# Reading a minibinder's interface with RimM

The starting design is a 73-residue minibinder that lays a short strand alongside a strand of bacterial ribosome maturation factor RimM and rests two helices against neighboring strands and loops.

Target sequence: MEPALRCGGSLVEIGRIVNRHGIRGEVRMLPHNPESTTVDTLESVLLRAADASVERRRVLGRRRHKRFLLLRLEGCETADDAEALVGRAVCITKDELPPRQPHEAYHVELIGCTVRTDTGDVLGTVREVLVTGSNDVCVVTGGAREHLIPLIADVVVRLDVAAGEVVIRPLPGLLDA

Starting binder: QLRLVRFPEGFDPEGAAERREKLSASNPDLAKLAEEIRSLPPSSPEYLKSFNLFIRRARRAGLTDDDFRAFFQ

Here is the predicted structure of the unmutated complex.
Amino acid sequence: MEPALRCGGSLVEIGRIVNRHGIRGEVRMLPHNPESTTVDTLESVLLRAADASVERRRVLGRRRHKRFLLLRLEGCETADDAEALVGRAVCITKDELPPRQPHEAYHVELIGCTVRTDTGDVLGTVREVLVTGSNDVCVVTGGAREHLIPLIADVVVRLDVAAGEVVIRPLPGLLDA
Amino acid sequence: QLRLVRFPEGFDPEGAAERREKLSASNPDLAKLAEEIRSLPPSSPEYLKSFNLFIRRARRAGLTDDDFRAFFQ
Repeated sequence: MEPALRCGGSLVEIGRIVNRHGIRGEVRMLPHNPESTTVDTLESVLLRAADASVERRRVLGRRRHKRFLLLRLEGCETADDAEALVGRAVCITKDELPPRQPHEAYHVELIGCTVRTDTGDVLGTVREVLVTGSNDVCVVTGGAREHLIPLIADVVVRLDVAAGEVVIRPLPGLLDA
Repeated sequence: QLRLVRFPEGFDPEGAAERREKLSASNPDLAKLAEEIRSLPPSSPEYLKSFNLFIRRARRAGLTDDDFRAFFQ
């Protein structure tokens, strides 16, 4: 097994290993999006442990099973091997994200952007994006207070990830909390 | 106009109803807020205030993105 290496870019979590599968070392991965086809083509994944250590494993085989992806990973050949990986986050690097349309941006690209109102007031910097199943939320810090900005059309005036800027409309109720 | 896309896309909530039931029993105030949010016009002041309050309380209670998804599926 190759030693864990840190990548120069941010990691993008795409799922978690939730259980072993069988006796020959397959792992059961719950993808964050079971409908995504990106995981079907990956040659390797990064496994992140609770202590933030990361190791890369080649994907030797994969198959869909309900909402799970069953993975056969390099060096994972027994049920005990698979059990040792349960709980790991399954990640890729930002460079491994599929190509996006020119008018699109991924959530991970918002992290670090400056957030300001359409009147010019700076609210802070996007620290994190929460995936809620409804409107996703930018957690904005580094200003006077933390702001939770839902990414809905009436709120978001402009997303300019190349310039590192998010402009919002401060609708009533948005910043009062 | 730049459109935000999520990676990974979408979410299949199989098992989410059971998780939602358990979370609602343990967090009745959050369950009430989620119900109110679902009934409010998006971008209304009441929606924005209730949604913000929900997220702040859920984070304080230690809930994660998977738990948020269970409430709003």

The binder's R3 and V5 make backbone hydrogen bonds with target H103, A105 and H107, and the following loop reaches target H32 and N33. Helix 3 covers the surface around target L148, while helix 4 lies along target L130 to S134.

Every structure and verdict on binding here is computed, not measured. Each round makes one or two swaps in the binder and is compared with the running best.

## The helices and the strand

Are E14→R and I55→F tolerated together without loss of predicted affinity? No, it falls sharply, and the variant has no reliable pose. Binder E14, in helix 1, had no steady contact, while I55, in helix 3, rested on target L148. A rigid ring may crowd that spot, but the charge reversal could also be responsible.

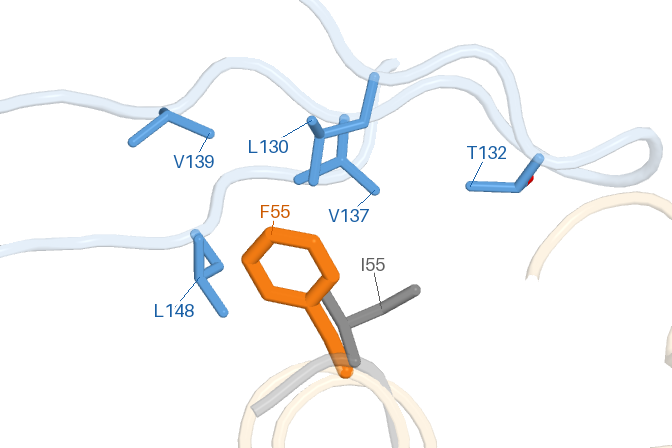
I55→F near target L130, V137 and L148, with the variant laid onto the earlier pose (old side chain gray, new one orange, target residues blue). Each close-up shows one of several predicted models, with close polar atoms joined by dashes; some don't hold up in repeat predictions, and the text doesn't count them.

Would you call R6→S with S39→G beneficial, detrimental or neutral? Neutral, by prediction, so neither is kept. The loop residue R6 lay against target H107 and V131 and formed a salt bridge with D136, whereas serine only grazes target Y106 and H107. Position 39, in helix 2, has no steady contact either way. The salt bridge appears dispensable.

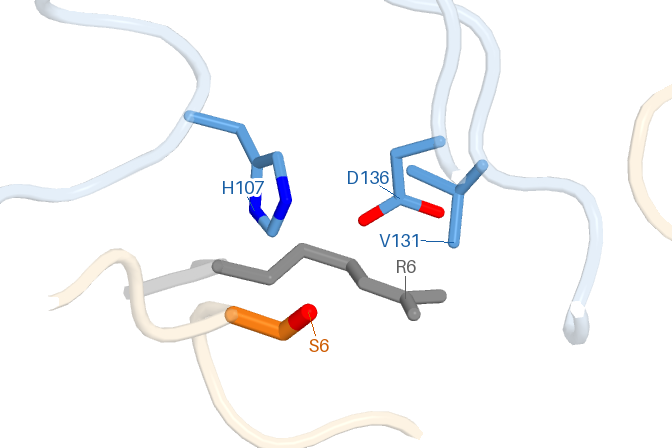
R6→S beside target H107, V131 and D136.

Does L4→F affect how the binder holds the target? It seems to: predicted binding improves, making this the running best. On the binder's strand, leucine touched target A105, L110 and L159. Phenylalanine keeps the first two and trades L159 for L151 and V156, so the larger ring probably fills this hydrophobic pocket better.

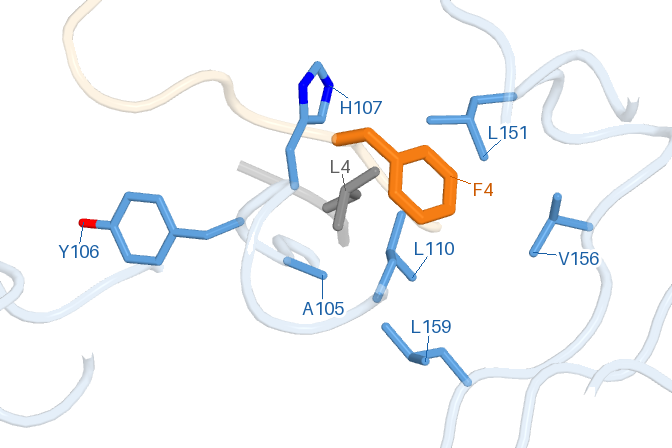
L4→F among target A105, L110, L151, V156 and L159.

What happens to affinity when R6→L and Y47→F are introduced? Predicted affinity drops steeply, and no dependable pose emerges. Binder R6 lay against target H107 and V131, and Y47, in helix 3, hydrogen-bonded to target S134 and N135. Since serine was tolerated at position 6, suspicion falls on the missing tyrosine hydroxyl, though leucine may bring its own trouble.

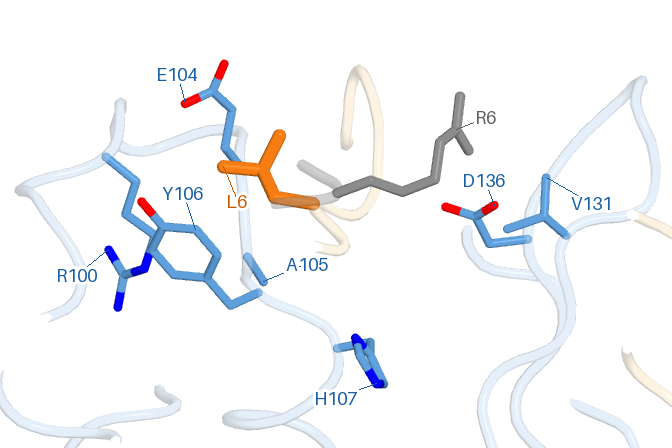
R6→L near target Y106, H107, V131 and D136.

Should you expect R56→K to boost binding? No, expect a large decline, with the model unable to place the binder confidently. In the running best, this helix 3 arginine simply leans on target L148. Lysine keeps the charge but lacks the broad, flat guanidinium group. That may matter, although the contacts do not explain so large an effect.

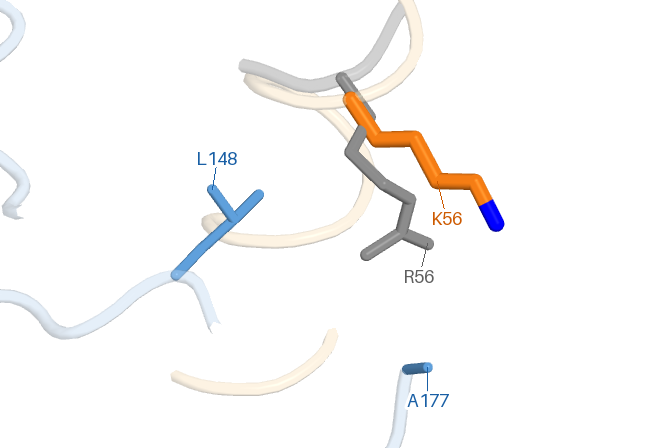
R56→K beside target L148 and A177.

## The binder's loops

Does F11→L make the binder bind better? No, predicted binding stays about the same, and the swap is left behind. The ring touched target P34, while leucine finds no steady partner. That contact seems to contribute little.

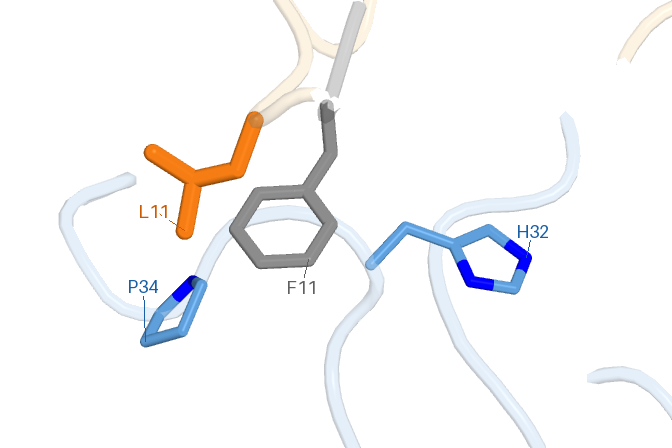
F11→L near target H32 and P34.

Can the binder take E9→P and G10→A without losing affinity? Yes, and predicted affinity even improves, so both join the running best. Glutamate only brushed target H32 and N33, and glycine had no steady contact. Now the backbone at P9 hydrogen-bonds to target N33, A10 grazes that residue, and binder F11 gains target N33 and E35. Both swaps restrict backbone motion and may steady the loop, but their shares cannot be separated.

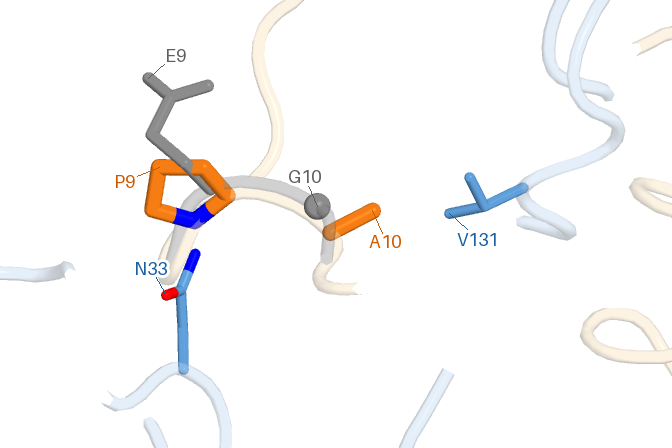
E9→P and G10→A with target N33 and V131.

Is S43→I helpful, harmful or neutral? Harmful, in the prediction. Just before helix 3, serine hydrogen-bonded to target D154. Isoleucine touches target D154 and L171 but cannot make that bond, while binder L48 loses target L171 and binder F51 loses target P150. A small polar side chain seems to suit the acidic neighbor better.

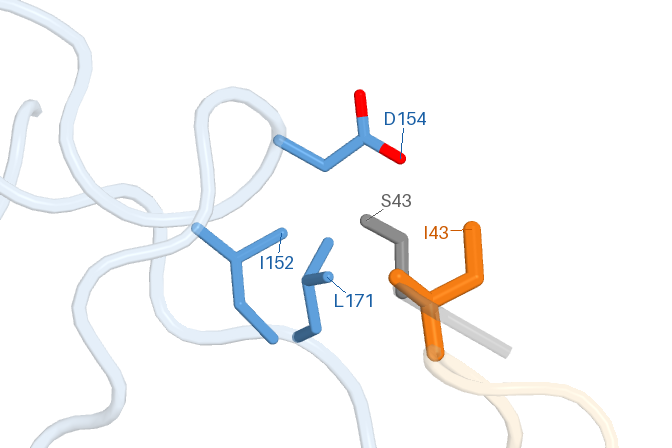
S43→I beside target I152, D154 and L171.

Do R6→S and P8→A together affect binding? They don't appear to in the model, and the running best stands. Position 6 shifts from target V131 to H107, and position 8 from target N33 to V131. Binder A10 gains a backbone hydrogen bond with target H32 as P9 loses its bond to N33. The loop apparently exchanges one set of contacts for a comparable one.

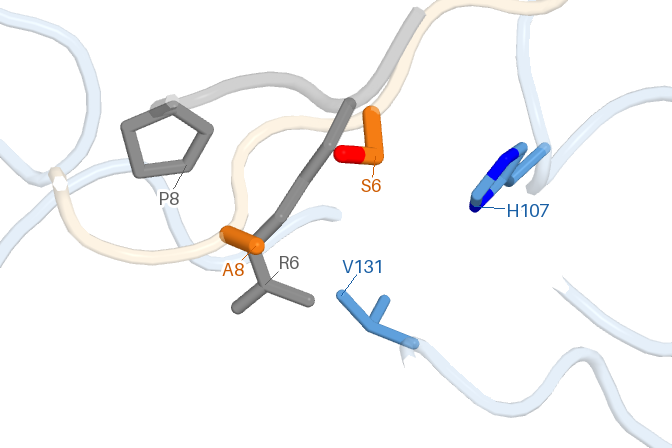
P8→A and R6→S near target H107 and V131, with the old binder laid onto the new pose.

## Helix 4 and the strand

Where does affinity go with F72→S and Q73→L? Predicted affinity falls. Binder F72, at the end of helix 4, covered target G133 and S134, while Q73 had no steady contact. Both replacements barely reach that loop, and binder Y47 and F51 also lose target S134. The ring may have helped seat the loop, though neither swap is tested alone.

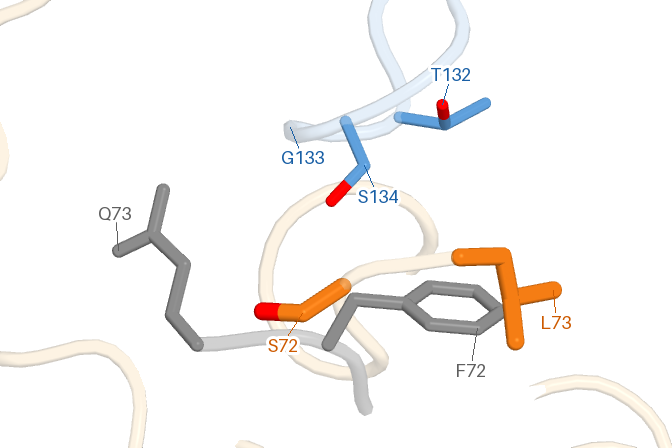
F72→S and Q73→L beside target T132, G133 and S134.

Would you expect a boost from V5→L with R6→S? Yes, a boost is predicted, and the pair is carried forward. Leucine preserves valine's backbone bonds to target A105 and H107 and its contact with Y106, and also reaches E104. Serine touches target H107 where arginine touched V131, and binder F7 gains a backbone bond to target H32. R6→S appeared earlier in two neutral pairs, which points toward the longer leucine without isolating it.

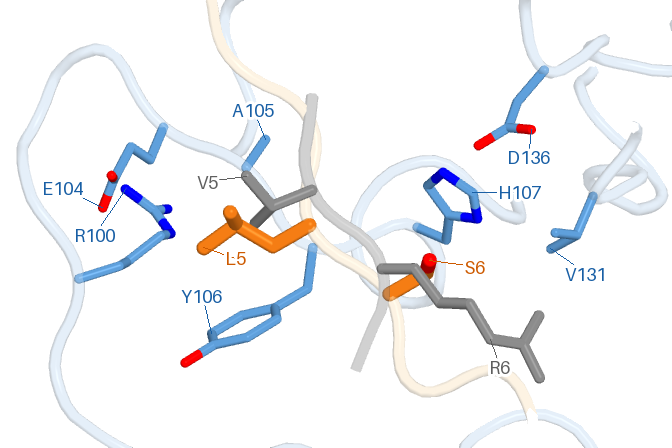
V5→L and R6→S along target E104, A105, Y106 and H107.

Do F4→L and N52→S make the binder bind better? No, it is predicted to bind much worse. Leucine touches target A105, H107, L110, L151 and L159 but gives up the ring's reach to V156, undoing an earlier favorable swap. In helix 3, N52 packed against target L148 and hydrogen-bonded to its backbone, whereas serine hardly reaches it. Both changes plausibly cost something.

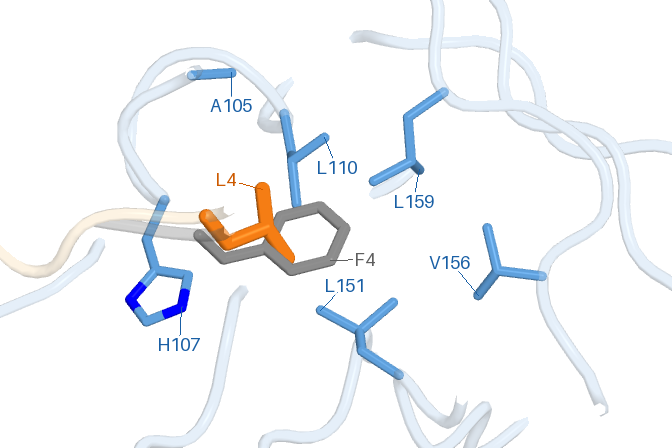
F4→L among target L110, L151, V156 and L159.

Is affinity preserved with R69→K and F72→Y? No, the predicted loss is large. On helix 4, lysine keeps arginine's contact with target V131 and the backbone bond with T132, but no longer packs against T132. Tyrosine touches target S134 just as phenylalanine did. Farther away, binder F7 and P9 lose contacts with target H32. These modest shifts leave the size of the drop unexplained.

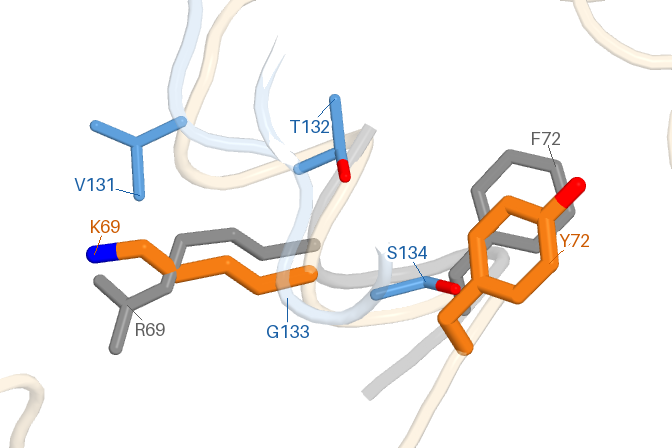
R69→K and F72→Y along target V131 to S134.

## Helix 3 and the loop after the strand

How would you label P9→Q with Y47→N: beneficial, detrimental or neutral? Detrimental, by prediction. Glutamine touches target H32 as proline did, but asparagine loses tyrosine's hydrogen bond to target N135 and finds no steady contact. Binder N52 also loses its bond to target L148. Position 47 may need a polar tip with a long reach, though a looser loop could contribute.

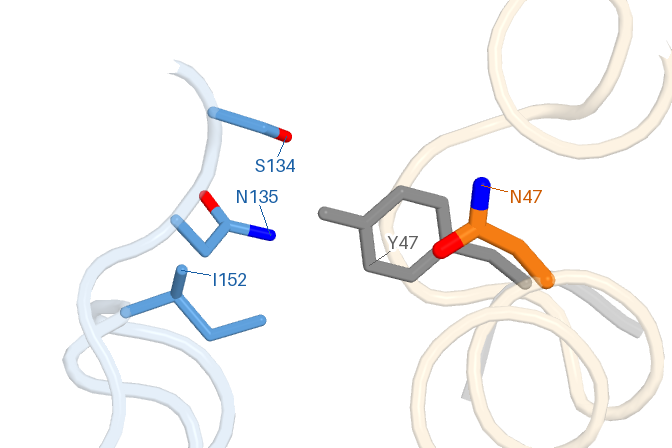
Y47→N near target S134, N135 and I152.

Do N52→F and R59→M change how the binder binds? They seem to: predicted binding weakens greatly. Phenylalanine touches target L148, P150, L174 and A177 but cannot make asparagine's hydrogen bond to the L148 backbone. Methionine touches target L130, giving up arginine's salt bridges with target E128 and E146 and its contact with V139. The added hydrophobic contact apparently cannot replace these polar links.

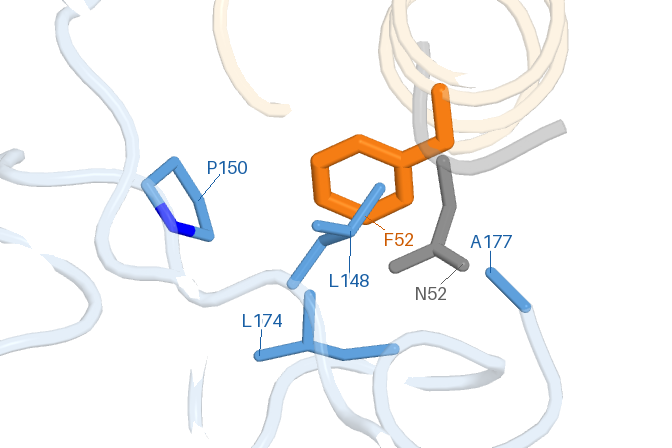
N52→F among target L148, P150, L174 and A177.

What does F7→L do to affinity? Predicted affinity falls, so the swap is not kept. Binder F7 packed against target V12, L97 and Y106, with a backbone hydrogen bond to H32. Leucine retains only V12 and L97. The ring probably spans this patch better and helps position the loop.

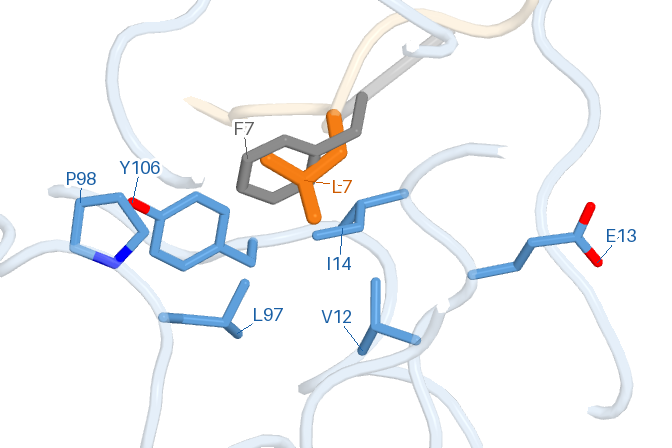
F7→L near target V12, L97 and Y106.

## What RimM asks of a binder

The best design overall carries L4→F, V5→L, R6→S, E9→P and G10→A. It is predicted to bind far better than the start, with a confidently modelled interface.

Final binder: QLRFLSFPPAFDPEGAAERREKLSASNPDLAKLAEEIRSLPPSSPEYLKSFNLFIRRARRAGLTDDDFRAFFQ

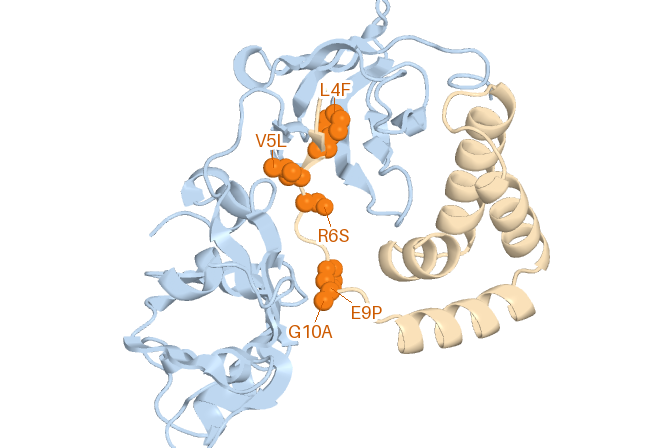
The final complex, with the target pale blue, the binder pale orange and side chains that differ from the start as orange spheres.

The predictions favor a binder strand paired with target H103 to H107, with phenylalanine at position 4 reaching target L110, L151 and V156, and another at 7 against target V12, L97 and Y106. Single swaps support both rings. Leucine at 5, serine at 6, proline at 9 and alanine at 10 are favored as pairs, while positions 8 and 11 seem more forgiving.

Around the helices, the predictions favor keeping the original side chains. Single swaps support serine at 43, facing target D154, and arginine at 56. Paired swaps give weaker support for Y47 bonding to target N135, N52 bonding to the target L148 backbone, and R59 meeting target E128 and E146, as well as for I55 against target L148 and R69 and F72 along the target's T132 to S134 loop.

Avoid trading these polar links for hydrophobic bulk or shrinking the rings at 4 and 7. Be wary, too, of swaps that look conservative, since lysine for arginine at 56 is enough to bring a large predicted loss.